User: How does a binder grip a surface where greasy side chains lie among acidic ones, which are costly to take out of water? The target is glycine cleavage system H protein.

Target sequence: MSGLKFTEDHEWLSMESDEIGVVGITDYAQAQLGDLVFVELPEVGREVSQGEDIGVVESVKTASDIKSPVSGVVVAVNEALSDEPGKVNEDPTGEGWIYKISLSNASEVESLMDDAAYKALTGE

Starting minibinder: SSEEEERRRIIEKIERLLRRMMRVVLNFLRKLEEGGVSEEEVERFFRIMREMYEHLMELLEELYELQ

Predicted starting complex, target first:
């Protein structure tokens, strides 16, 4: 998990390049939710602000909003999740990635939690 | 009023659960028509449906007990 950034809402961000970030939910989040049955993906081309609701993950018992960790424009979504939402459970930081965003304000990444801060939030 | 709020909350949970159940079933049926599903997908489907059914029964029992 080194190099990932996190939010208090349990999203992770991994920078694929200087301008493109990959976003998903953390291992902690998928474990808390249980088996996912649906992922609402954002539309490619959507402009969002940091902290804005951008999608939804639904488990057997509940639904949770996905918030964007940074401001930008959605440039890709993981289409496989429409048919296989369980990939988020199986590999939340890999094959379970949800969308990619082109950052409009790179300095926002500095406001996100590193691994140590996130572990402190979740109680280790 | 408090009992009425709790009853309404349970009904809302049941409605959301039913919508999730329908979506899960329809997605599974679509995958079957498109070329079938893996053994792992079938096992996951039945596990999820059992969990949803059990949760539905729990909610219905809670609702009945508030009558």
């Amino acid at each position: 998990m080194s190099g990932l950034k996190f939010t208090e809402d349990h999203e992770w961000l991994s920078m694929e390049s200087d301008e493109i970030g990959v976003v998903g939910i953390t291992d902690y989040a998928q474990a808390q939710l249980g088996d996912l049955v649906f992922v609402e993906l954002p539309e490619v081309g959507r402009e969002v602000s940091q902290g804005e609701d951008i999608g939804v993950v639904e488990s057997v018992k509940t639904a949770s909003d996905i918030k964007s960790p940074v401001s930008g424009v959605v440039v890709a979504v993981n289409e496989a999740l429409s048919d296989e939402p369980g990939k988020v459970n199986e590999d939340p930081t890999g094959e379970g990635w949800i969308y990619k965003i082109s950052l409009s304000n790179a300095s926002e990444v500095e406001s996100l939690m590193d691994d140590a801060a996130y572990k402190a939030l979740t109680g280790e | 009023s408090s009992e009425e709020e709790e009853r309404r909350r349970i009904i809302e949970k049941i409605e959301r659960l039913l919508r999730r159940m329908m979506r899960v079933v329809l997605n599974f049926l679509r995958k079957l028509e498109e070329g079938g599903v893996s053994e792992e997908e079938v096992e996951r489907f039945f596990r999820i449906m059992r969990e949803m059914y059990e949760h539905l029964m729990e909610l219905l029992e809670e609702l009945y007990e508030l009558q």

Model: It has to cover the nonpolar atoms while leaving charged groups either water or a partner. All structures and outcomes here are model predictions, untested by experiment.

User: I'm curious whether R44Y leaves the target bound more firmly than the starting design does.

Model: No, less firmly in the prediction. R44, on binder helix 2, forms a salt bridge with target D35 and hydrogen bonds with N89 and the L36 backbone. Losing these may matter, but the variant cannot be placed reliably. The start remains the parent, meaning the best design so far.

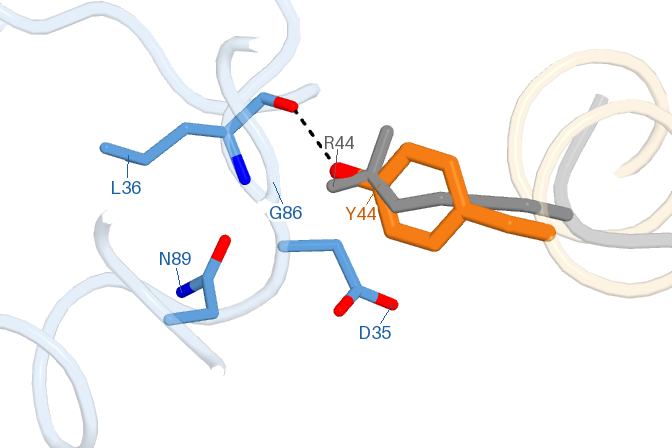
R44Y beside target D35, L36 and N89, with the old side chain gray, the new one orange and target residues blue. In every panel, a dashed line is a polar contact in that particular model; the text counts only contacts that most of the models share.

User: Would E51V make the binder better?

Model: Probably not; it looks worse. E51, on helix 2, rests against target V60 near the like-charged D35. Valine should remove that repulsion, yet no dependable binding arrangement emerges, so the loss is unexplained.

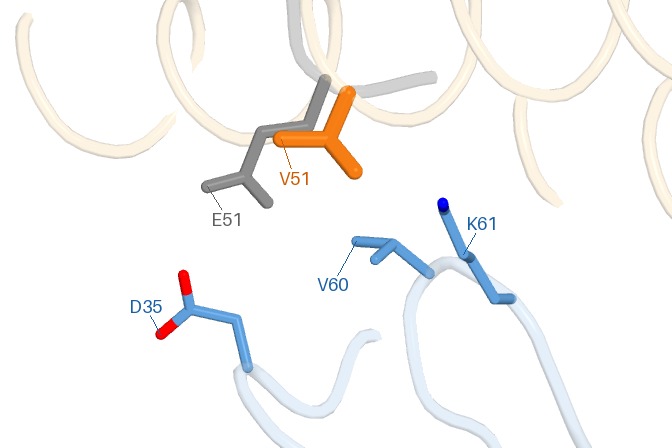
E51V with target D35, V60 and K61.

User: Is the N27R variant a stronger binder?

Model: Yes, it is predicted to be far stronger, and becomes the parent. N27, on helix 1, only grazes target S82 and D83. Arginine hydrogen-bonds to the target's V37 backbone and lies against F38, D83 and P85, so its length probably fills an underused space. Binder R20 also gains contact with target V37.

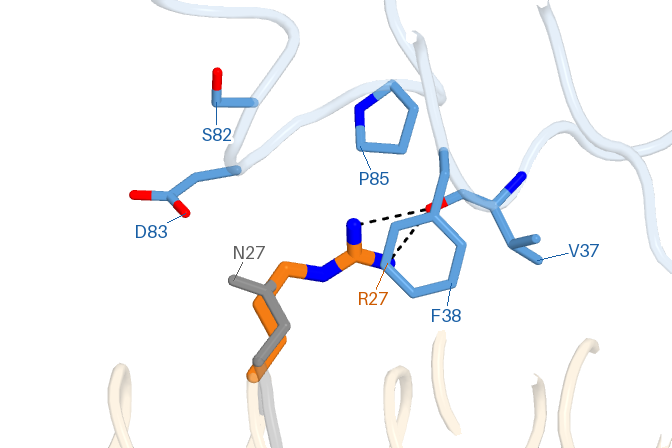
N27R with target V37, F38, D83 and P85.

User: Does H55Y hold the target more firmly than the parent does?

Model: Yes, more firmly as modelled, and the change is kept. Both rings, on helix 2, lean on target K61. Tyrosine may cover the lysine's carbon chain better, though the contacts show no clear gain, and binder R20 loses some with target S59 and V60.

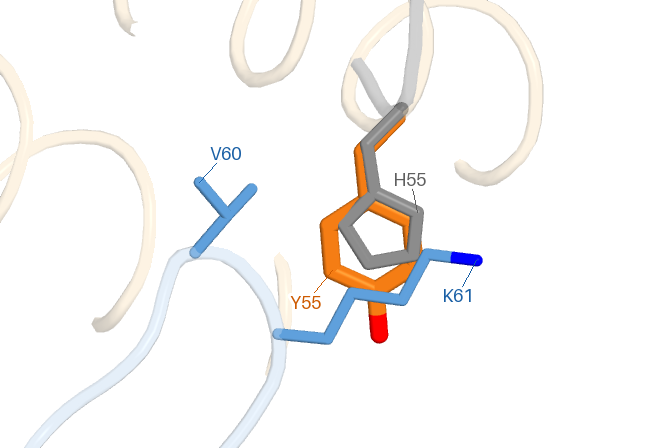
H55Y with target V60 and K61.

User: Would Y55D improve the binder?

Model: Probably not; it looks far worse. Aspartate trades the ring's packing for a salt bridge with target K61, and binder M52 loses touch with target V37. Covering this lysine seems to be worth more than pairing its charge.

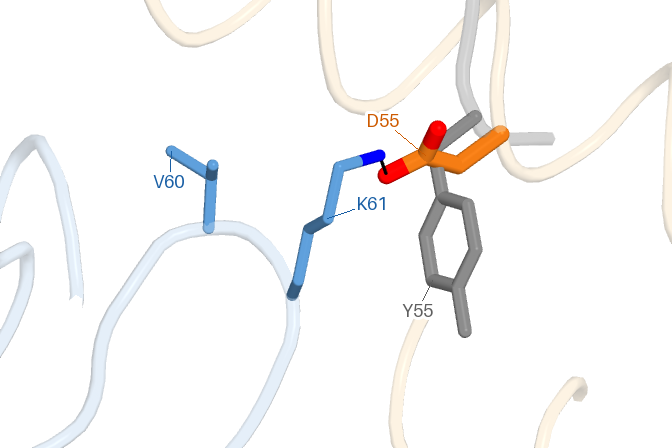
Y55D with target V60 and K61.

User: Is the M52R design a stronger binder?

Model: No, it is expected to be much weaker. M52, on helix 2, sits against target V37 and V60. The arginine variant has no trustworthy placement, plausibly because two valines offer nothing to a buried charge.

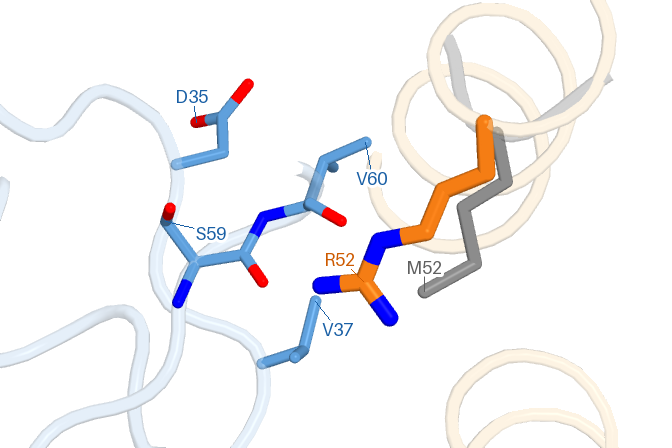
M52R laid onto the parent's pose, with target V37 and V60.

User: I wonder whether M22E, R44W and Y64K together give a firmer hold.

Model: Yes, the predicted hold is firmer, and all three carry forward. W44 gives up arginine's polar bonds to lie against target V37, while binder R27 loses contact with target D83. Positions 22 on helix 1 and 64 on helix 2 make no lasting target contact before or after. Tryptophan's broad ring may offer something tyrosine does not, but no single change can take the credit.

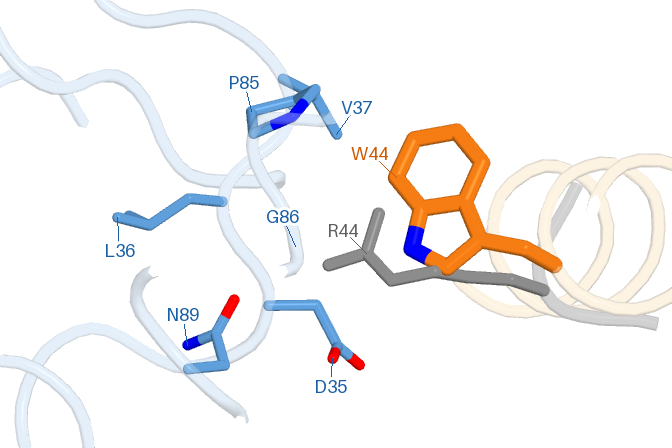
R44W with target D35, L36, V37 and N89.

User: Would R27M, E41A and R47K make the binder better?

Model: Probably not; the design looks worse. R27 hydrogen-bonds to the backbone of target V37 and S82, whereas methionine merely brushes that area. On helix 2, A41 removes a repulsion with target E84, and K47 keeps the salt bridge to target D35. Losing R27 is the likeliest cause, though it is not isolated.

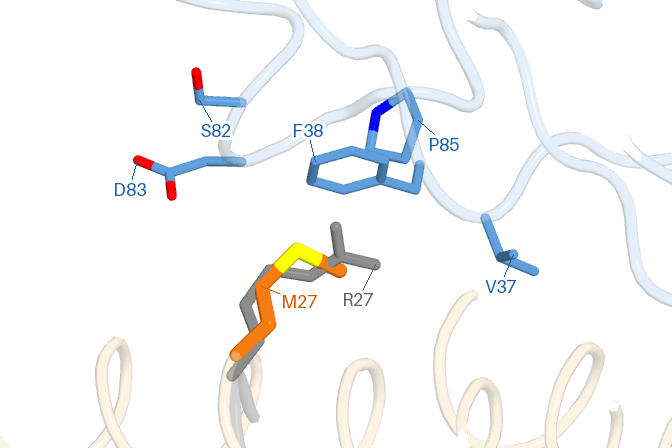
R27M with target V37, F38, S82 and P85.

User: Is the variant with R23Y, K31E and E41G stronger?

Model: No, its computed binding is far weaker. On helix 1, Y23 still touches target F38 but loses the salt bridge to target E58. E31 replaces a hydrogen bond to the target's D83 backbone with a like charge beside that residue. G41 removes the repulsion with target E84 but may loosen its helix. Binder V24 and R27 also lose target F38. Any of the three changes could contribute.

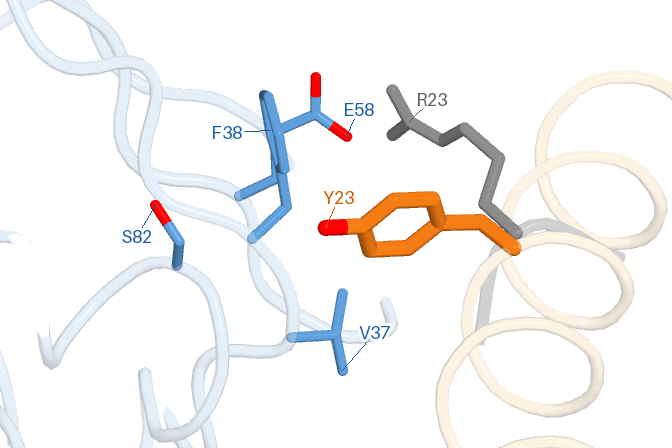
R23Y with target F38 and E58.

User: Does K31R leave the target more firmly bound?

Model: No, about as firmly in the model, so K31 stays. Arginine forms salt bridges with target D83 and E84 but loses the backbone hydrogen bond, apparently an even trade.

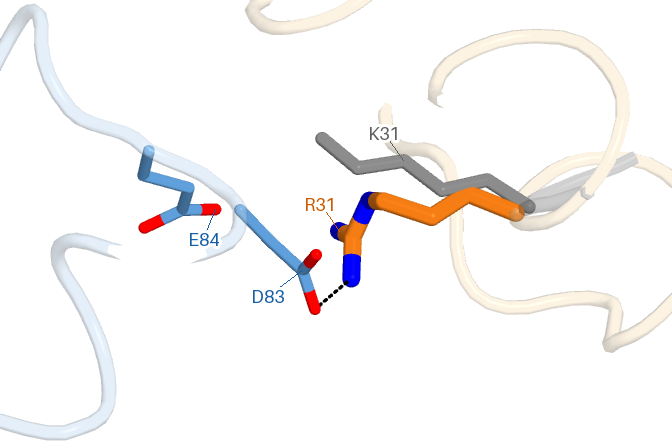
K31R with target D83 and E84.

User: Would I48K make a better binder?

Model: Probably not; it looks much worse. I48, on helix 2, nestles against target D35 and V37. Lysine keeps both contacts and adds a salt bridge to D35, but binder V24 and R27 lose target F38, and binder R20 loses target T62. A charge here may unsettle the neighbouring packing.

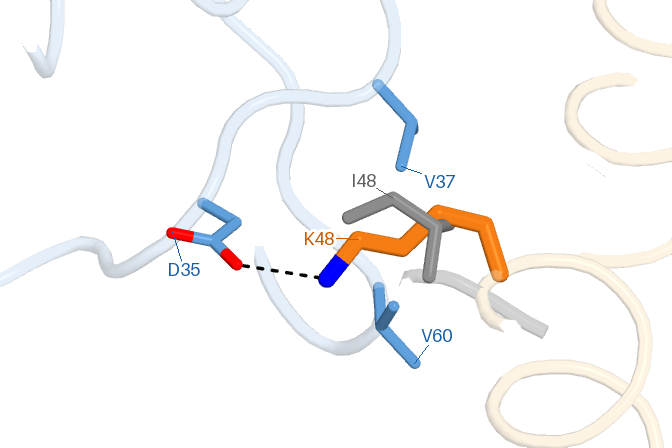
I48K with target D35, V37 and V60.

User: Is the design with L17I, R23K and Y55S stronger?

Model: No, it is predicted to be far weaker. Position 17, on helix 1, loses a faint contact with target V60. K23 keeps the salt bridge to target E58 but leaves F38. Serine hardly reaches target K61, where tyrosine covers both V60 and K61. The missing ring is a reasonable suspect, given Y55D.

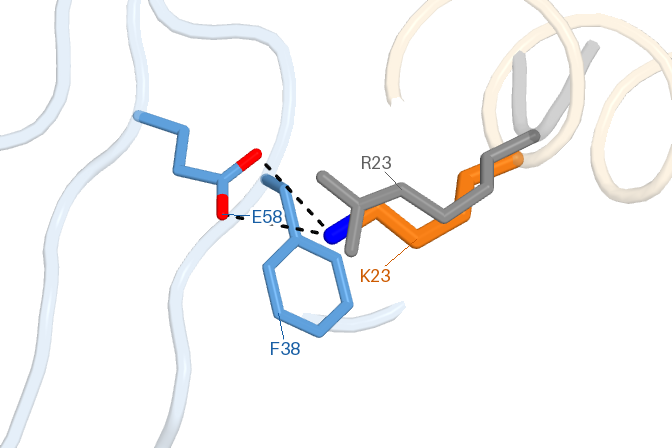
R23K, one of the three changes, with target F38 and E58.

User: I'm curious whether R23K alone tightens the hold.

Model: No, the modelled hold is about the same, and R23 stays. Here lysine keeps contact with both target F38 and E58, although binder W44 slips off target V37. This points to the other changes in the previous design, probably Y55S.

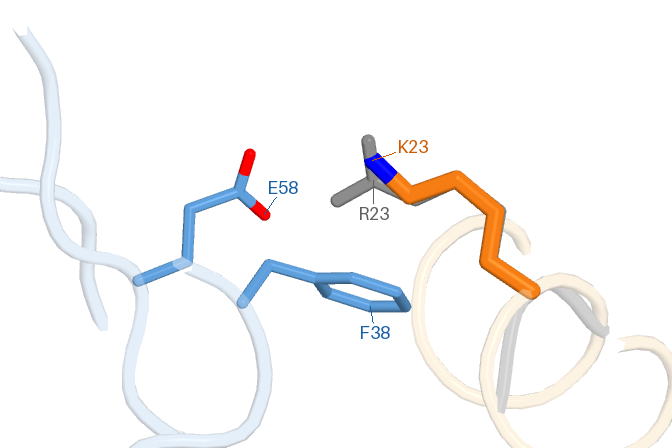
R23K alone, with target F38 and E58.

User: Would E58A in the binder make it better?

Model: Probably not; it looks unchanged, and the parent stands. The binder's E58, on helix 2, only skims target K61, and alanine makes no steady contact, so little seems to be at stake.

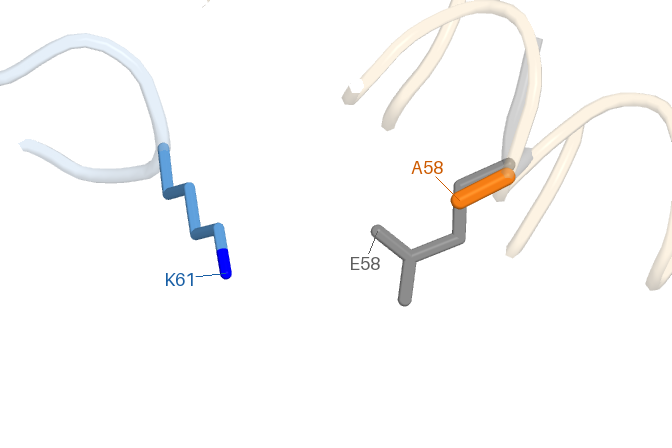
Binder change E58A with target K61.

User: Is the R20Y variant a stronger binder?

Model: No, it is expected to be far weaker. R20, on helix 1, pairs with target E58, hydrogen-bonds to the V60 backbone and touches T62. Tyrosine meets target V37 and F38 and hydrogen-bonds to E58, but neither binder position 20 nor 23 now forms a salt bridge there. Binder R27 and W44 also lose packing, suggesting that the ring displaces its neighbours.

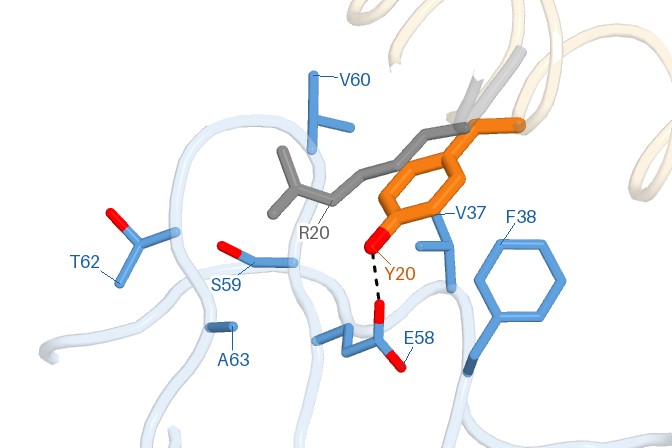
R20Y with target V37, F38, E58, V60 and T62.

User: Do W44L, E51F and M52D together bind the target more firmly?

Model: No, far less firmly by prediction. In the parent, W44 touches target V37, M52 touches target V37 and V60, and E51 lies near target D35. The variant's contacts are too uncertain to describe. A charge at 52 may again be the trouble, but the changes are not separated.

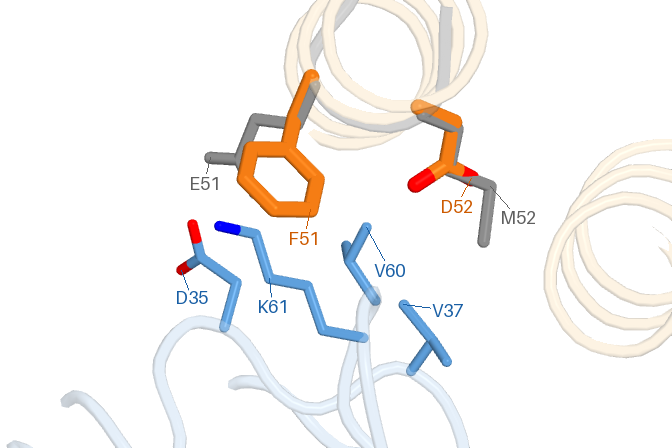
E51F and M52D laid onto the parent's pose, with target D35, V37, V60 and K61.

User: Which design is best overall, and what does this target want?

Model: The best carries M22E, N27R, R44W, H55Y and Y64K. It is predicted to bind far better than the start, with a confidently modelled interface.

Final sequence: SSEEEERRRIIEKIERLLRRMERVVLRFLRKLEEGGVSEEEVEWFFRIMREMYEYLMELLEELKELQ

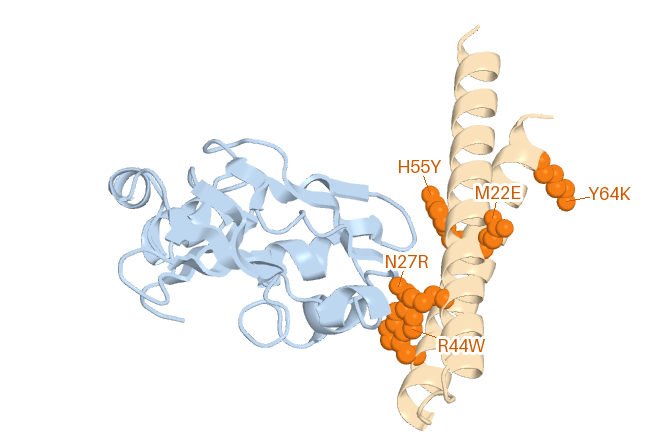
The final complex, with the target pale blue, the binder pale orange and side chains that differ from the start as orange spheres.

The predictions favor long, positive side chains on binder helix 1: arginine at 20 and arginine or lysine at 23 for target E58, arginine at 27 for the target backbone at V37 and S82, and lysine or arginine at 31 for target D83.

They also favor uncharged cover over target V37, F38 and V60, supplied by binder V24, W44, I48 and M52, with tyrosine at 55 against target K61 and a positive residue at 47 beside target D35. They argue against charges at 48 or 52, small polar residues at 55 and tyrosine at 20. A new salt bridge is not expected to help if it comes at the cost of that packing.